# Antibody recognition of EsaB

The target is EsaB, a type VII secretion system accessory factor from Staphylococcus aureus: MNQHVKVTFDFTNYNYGTYDLAVPAYLPIKNLIALVLDSLDISIFDVNTQIKVMTKGQLLVENDRLIDYQIADGDILKLL

The starting binder is an antibody Fv: VH: QITLKESGPTLVKPTQTLTLTCTFSGFEKPSPFDETSWIRQPPGKALEWLASILNVGEKNYNPSLKSRLTVTKDTSKNQVVLTMTNMDPVDTATYYCARHDTDNEDYWGQGTLVTVSS VL: DIQMTQSPSSLSTSVGDRVTITCRASQDINNYLAWYQQKPGKAPKLLIYDASTLKSGVASRFSGSGSGTDFTFTISSLQPEDVATYFCQQYYNPPVTFGQGTKLEIK

Predicted structure:
């Protein structure tokens, strides 16, 4: 048993769209963002590993995990 | 409809390398974050998680066993393979593969007993 | 690694009795705890996740409670088909770890 959460990734700062995904909550943000981008076949060469939780106003950085910040289904994660 | 099956040797000599294959079928909508795990259970003892691999390829290992373990996948064959080096009689256990999907459904193989003895 | 300690290690009781099994984590795991049932020669079956959420299709006599470090699994009225080993699993921090199990028998 592992924790997954259903969230929206917002990559509009990089001229991509928004994407609804169920993702592992236990991964560090740096690893999670890299895997999400790869799974969507998106290449961003200068990725800033900072995520703003638009629905809660929280900032998550590269070693933070979704499981530790009460990220819930329906939260919106914007790549800064 | 959804099935997992472990395959490989049931008898291994000490110091040999164990290779187990998990073959799965019946998954119609795989997710990049579906996770396949290997778990073992020595007779009469607790389950022990060994390793996992996500469909995207991210691998995770139990730190106490990491130097002996390799997990790989072959998406075209619907297979996940575990390799465990330097087997010892204390590694005698039933080995399970299990798959956890992104809808929190949990699927287990029937398990395979691997005996390590001379 | 997070250690999971179950109590009791075995239990023998009568059909219709209430069964209580406890699981203690060596550190705070919030509610990231699952309970499994395992019958001899079979793979484990997930009954409860997130400490108290009953998996779809699982009988309502099974329940779970707790948070932090102390968790309880309950069978409200034991049935003959409930003879099995029951164990907990934490999934807050890798590696995921399991309790040693509680063997449940009928007198």

The site spans EsaB's amino terminus (Met1 to Lys6), a strand and loop (Ala22 to Pro28), a helix (Asn31 to Ser39) and a patch from Arg65 to Gln70. Antibody residues are marked HC for heavy chain or LC for light chain, and unmarked residues belong to EsaB. Numbering is sequential along each chain.

All structures and outcomes here are computed, so real molecules may behave differently. Each step edits the incumbent, the best design so far.

## The heavy chain and the Leu35 helix

Step 1 changes HC Phe33 to Trp, HC Glu35 to Pro and HC Val56 to Ala, and ranks far worse. In the incumbent, HC Phe33 lies against Val23, Pro24, Leu35 and Val36, HC Glu35 hydrogen-bonds to Asn2 and Tyr26, and HC Val56 meets Leu35. The variant cannot be placed reliably, so its contacts cannot explain the loss. The edits are dropped.

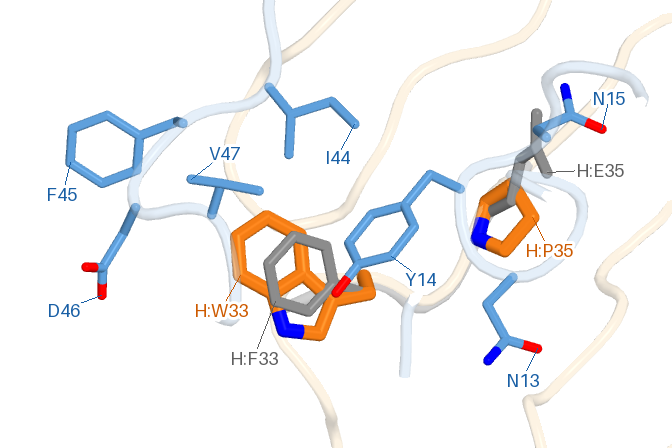
HC Phe33 to Trp and HC Glu35 to Pro, with the old binder overlaid on the new pose near Tyr14 and Phe45 (old side chains gray, new orange, target residues blue). These views use one predicted model apiece and draw its polar contacts as dashes; only those that persist from model to model count as bonds in the text.

Step 2 combines HC Glu35 to Pro, HC Val56 to Ile and HC Asn60 to Thr, and ranks about the same. Isoleucine extends beyond Leu35 to Asp38 and Ser39, proline trades the glutamate's hydrogen bonds for contact with His4, and HC position 60 still only grazes Tyr26. Gains and losses may cancel. The starting design stays.

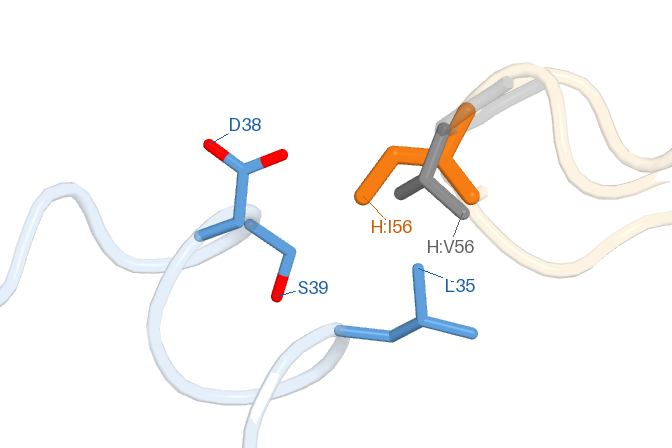
HC Val56 to Ile beside Leu35, Asp38 and Ser39.

Step 3 pairs HC Val56 to Ile with HC Glu58 to Tyr and is predicted to improve binding greatly. Both old side chains, in the second HC binding loop, meet only Leu35. The isoleucine now adds Asp38 and Ser39, the tyrosine adds Leu27 and Asn31, and HC Asn60 gains a hydrogen bond to Tyr26. An aromatic ring probably suits these leucines better than a carboxylate, which is costly to withdraw from water, although neither edit is tested alone. Both enter the incumbent.

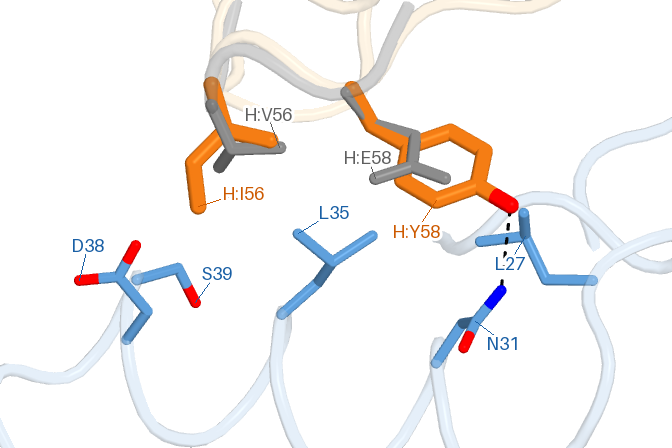
HC Glu58 to Tyr and HC Val56 to Ile with Leu27, Asn31, Leu35, Asp38 and Ser39.

## Around the amino terminus

Step 4, HC Asn60 to Ser with HC His100 to Thr, leaves the ranking essentially unchanged. Serine loses the hydrogen bond to Tyr26, and threonine, in the third HC loop, gives up most of the histidine's contact with Met1. In possible compensation, HC Ile39 reaches Met1 and HC Asn104 hydrogen-bonds to His4. Neither edit is kept.

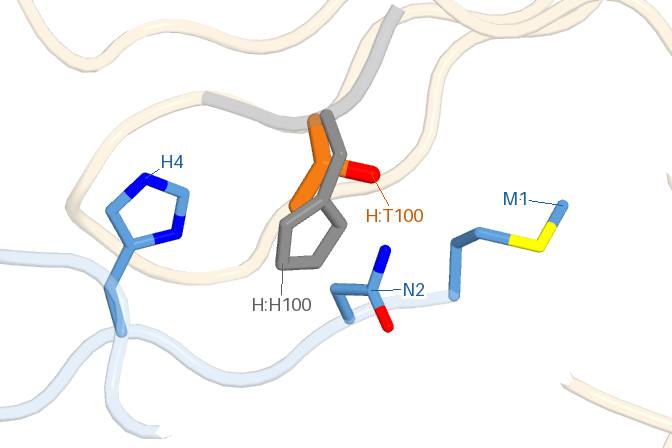
HC His100 to Thr near Met1, Asn2 and His4.

Step 5 changes LC Tyr32 to Trp and LC Asp50 to Thr, with no appreciable effect on predicted binding. The larger ring meets the same Gln3 and Ile67, and LC position 50 remains at the fringe of Gln3. Elsewhere, hydrogen bonds form to Asn2 and His4 while contacts with Met1 are lost. The incumbent stands.

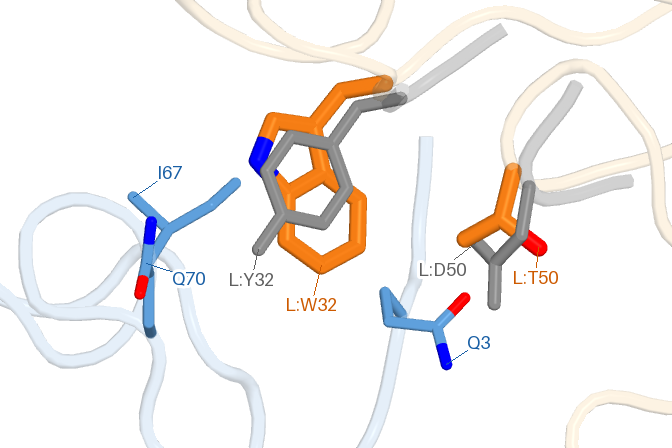
LC Tyr32 to Trp and LC Asp50 to Thr with Gln3, Ile67 and Gln70.

Step 6 makes HC Asn55 to Leu, HC His100 to Thr and LC Asn93 to Glu, and ranks slightly better. HC position 55 has no stable target contact before or after, threonine again loosens contact with Met1, and glutamate loses the asparagine's hydrogen bond to Arg65. These contacts do not explain the gain. It may be indirect, since HC Ile39 reaches Met1 and the HC Asp101 backbone bonds to His4. All three edits are carried forward.

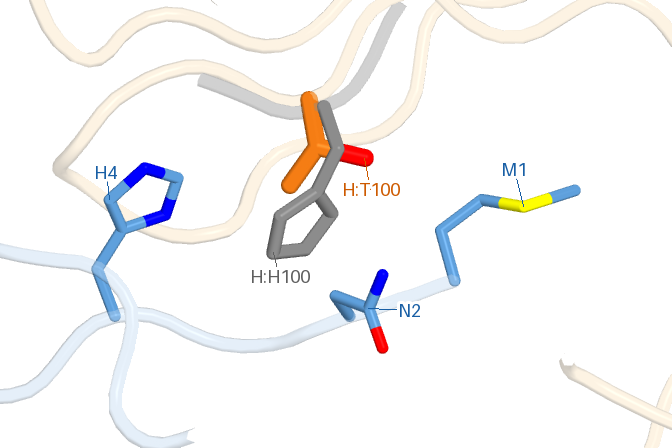
HC His100 to Thr alongside Met1, Asn2 and His4.

## The Tyr26 loop and the pocket around Met1

Step 7 introduces HC Tyr58 to Asn, HC Thr102 to Tyr and LC Pro94 to Val, and is predicted to impair binding severely. Asparagine keeps Leu35 but abandons Leu27 and Asn31. The bulky HC Tyr102 fails to reproduce threonine's fit against His4 and Ala22, while valine, like proline, meets Tyr26. Either HC edit could account for the loss, and the set is discarded.

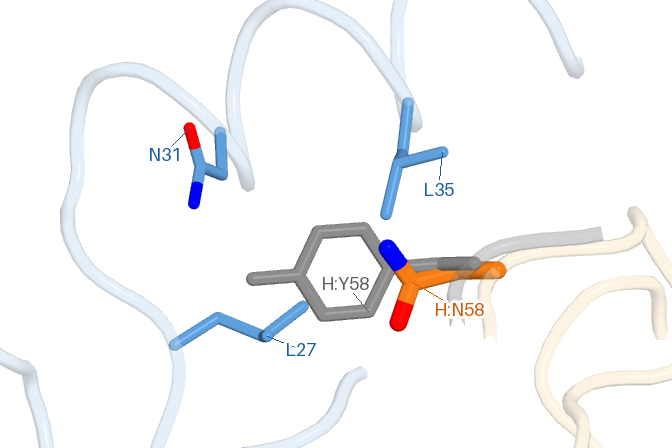
HC Tyr58 to Asn beside Leu27, Asn31 and Leu35.

With HC Leu54 to Lys, LC Asn30 to Thr and LC Val96 to Leu, step 8 ranks worse. Lysine retains contact with Pro24 and hydrogen-bonds to Tyr26, but HC Glu35 loses its own hold on that tyrosine. The new bond may therefore merely displace an existing one. Both LC positions have marginal contacts at most, before and after. The incumbent remains.

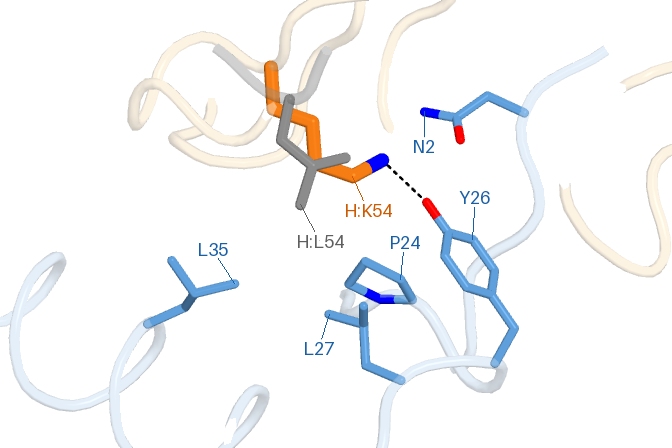
HC Leu54 to Lys with Pro24, Tyr26 and Leu27.

Step 9, HC Asp106 to Ile with LC Val96 to Thr, ranks slightly worse and is set aside. The old side chains scarcely reach EsaB, whereas both new ones rest against Met1. However, LC Tyr36 and LC Gln89 lose their hydrogen bonds to the Met1 backbone. The added packing apparently does not repay the lost polar pairing.

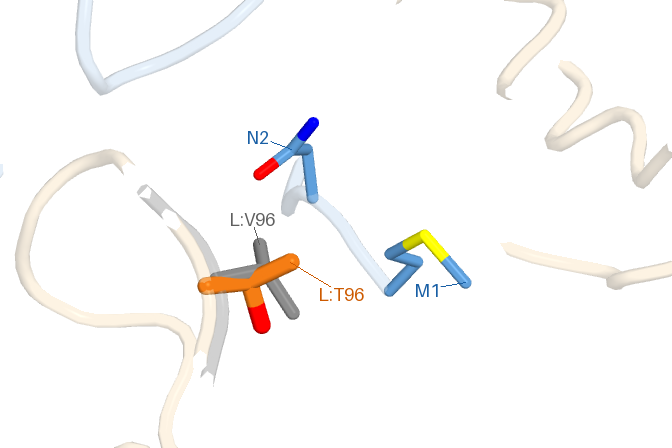
LC Val96 to Thr near Met1 and Asn2.

## The third loops, from Met1 to Asp68

Step 10 changes HC Asn60 to Val, HC Thr102 to Trp and LC Tyr92 to Phe, and ranks far worse. Valine cannot supply the hydrogen bond to Tyr26, nor phenylalanine the one to Asp68. Tryptophan meets Lys6 in place of His4 and Ala22, and the backbones of HC Phe33 and HC Asp101 lose their bonds to His4. As in step 7, a large ring may fit poorly against this strand, though the lost polar groups could also matter. Nothing is retained.

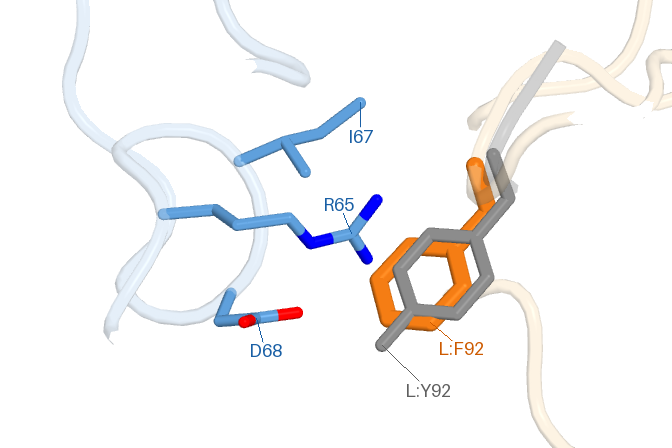
LC Tyr92 to Phe with Arg65, Ile67 and Asp68.

Step 11 combines HC Asn60 to Thr, LC Tyr92 to Gln and LC Val96 to Pro, and ranks about level with the incumbent, which stays. Glutamine preserves the hydrogen bonds to Arg65 and Asp68 without the ring's contact with Ile67, suggesting that the ring is dispensable. Threonine largely releases Tyr26, proline reaches Met1, and LC Glu93 forms a salt bridge with Arg65.

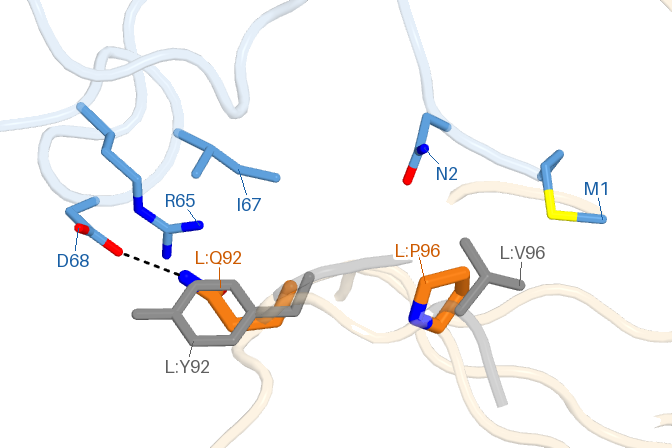
LC Tyr92 to Gln and LC Val96 to Pro with Met1, Asn2, Arg65, Ile67 and Asp68.

Step 12 makes HC Thr102 to Ala, LC Asn30 to Leu and LC Gln89 to Gly, and is predicted to impair binding. Alanine only skims His4 and Ala22, glycine removes a hydrogen bond to the Met1 backbone, and LC position 30 stays peripheral. HC Thr100 picks up a bond to Met1, but this seems insufficient to offset the shortened side chains. The edits are dropped.

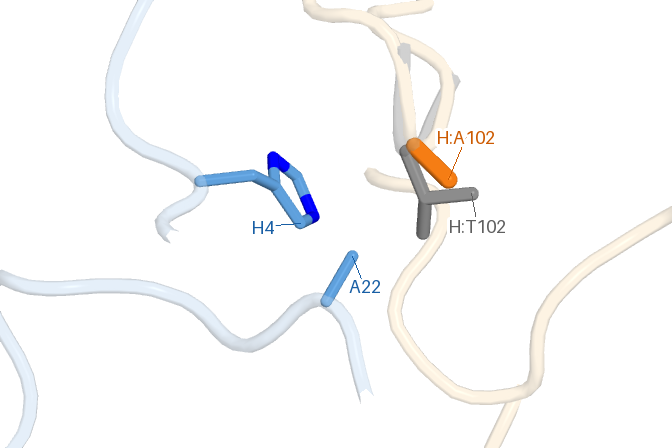
HC Thr102 to Ala beside His4 and Ala22.

Step 13 brings together HC Asp106 to Glu, LC Tyr92 to Gln and LC Pro94 to Met, and ranks better. Glutamate, one methylene longer than aspartate, lies against Met1 and hydrogen-bonds to its backbone. Unlike in step 9, the bonds from LC Tyr36 and LC Gln89 survive. Glutamine keeps its bond to Asp68, methionine exchanges Tyr26 for a glancing contact with Asn2, and LC Glu93 pairs with Arg65 despite the nearby negative charge of Asp68. The extra reach toward Met1 is a plausible cause, but it is not isolated. This variant becomes the incumbent.

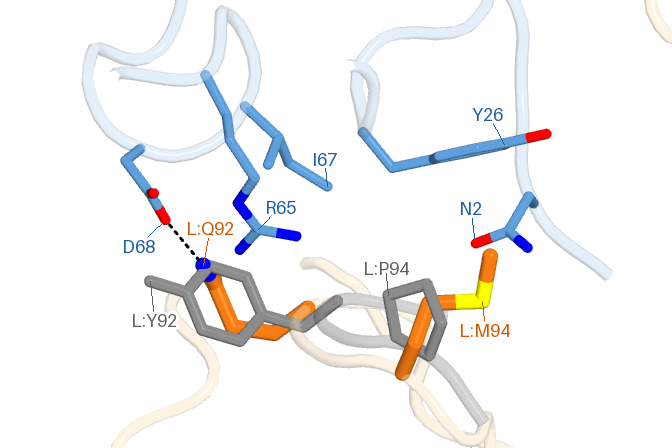
LC Tyr92 to Gln and LC Pro94 to Met with Asn2, Tyr26, Arg65, Ile67 and Asp68.

## The surface between Val23 and Val36

Step 14 changes HC Phe33 to Tyr, HC Asp34 to Tyr and LC Val96 to Gln, and ranks far worse. The pose shifts, and HC Tyr33 hydrogen-bonds to Ser39 but loses Val23, Val36 and the backbone bond to His4. HC Tyr34 finds no lasting partner, while the glutamine bonds to Asn2. A hydroxyl may be unwelcome where phenylalanine sits, although any of the edits could drive the shift. The incumbent holds.

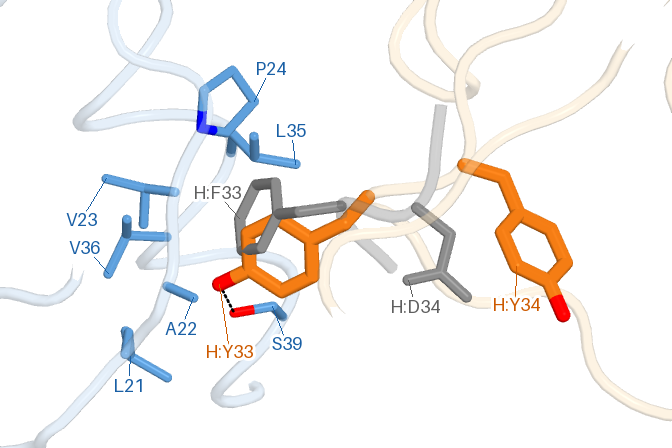
HC Phe33 to Tyr and HC Asp34 to Tyr with Val23, Pro24, Leu35, Val36 and Ser39.

Step 15, comprising HC Phe33 to Leu, HC Tyr58 to Trp and LC Tyr91 to Trp, is predicted to impair binding and is not kept. Leucine holds His4 and Val23 but no longer covers Pro24, Leu35, Val36 or Ser39. HC Trp58 has the same partners as tyrosine, and LC Trp91 trades Met1 for Asn2 and Ile67. Reduced coverage of the nonpolar surface is a likely contributor.

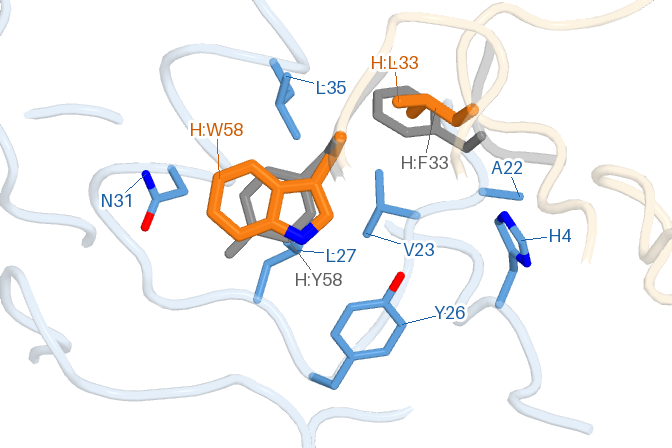
HC Phe33 to Leu and HC Tyr58 to Trp with His4, Val23, Leu27, Asn31 and Leu35.

## The whole interface

The best design comes from step 13, ranks far better than the start and has a confidently predicted interface: VH: QITLKESGPTLVKPTQTLTLTCTFSGFEKPSPFDETSWIRQPPGKALEWLASILLIGYKNYNPSLKSRLTVTKDTSKNQVVLTMTNMDPVDTATYYCARTDTDNEEYWGQGTLVTVSS VL: DIQMTQSPSSLSTSVGDRVTITCRASQDINNYLAWYQQKPGKAPKLLIYDASTLKSGVASRFSGSGSGTDFTFTISSLQPEDVATYFCQQYQEMPVTFGQGTKLEIK

It carries HC Asn55 to Leu, HC Val56 to Ile, HC Glu58 to Tyr, HC His100 to Thr, HC Asp106 to Glu, LC Tyr92 to Gln, LC Asn93 to Glu and LC Pro94 to Met.

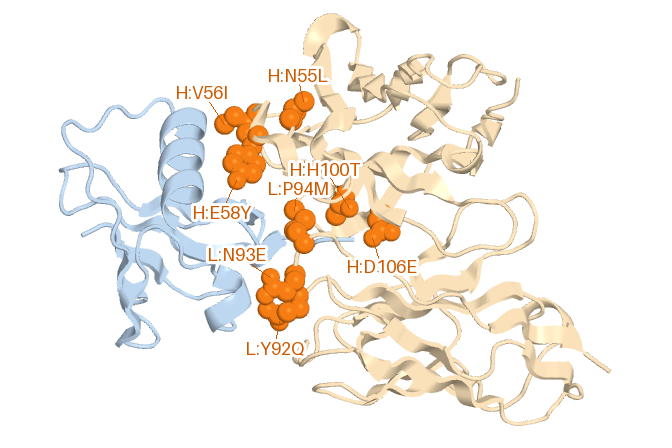
The final complex, with EsaB pale blue, the binder pale orange and side chains that differ from the start as orange spheres.

The predictions favor broad nonpolar coverage around Leu35, with HC Phe33 spanning strand and helix, HC Ile56 following the helix and HC Tyr58 reaching Leu27. At the amino terminus they favor hydrogen-bonding partners for the Met1 backbone (HC Glu106, LC Tyr36 and LC Gln89), a compact HC Thr102 against His4 and Ala22, and an acidic HC Asp103 opposite Lys6. LC position 92 accepts tyrosine or glutamine, each able to bond to Asp68.

Because the edits come in groups, the cautions are inferences. The predictions argue against replacing HC Phe33, placing a short or acidic side chain at HC position 58, exchanging HC Thr102 for a large ring or alanine, and gaining contact with Met1 at the expense of hydrogen bonds to its backbone.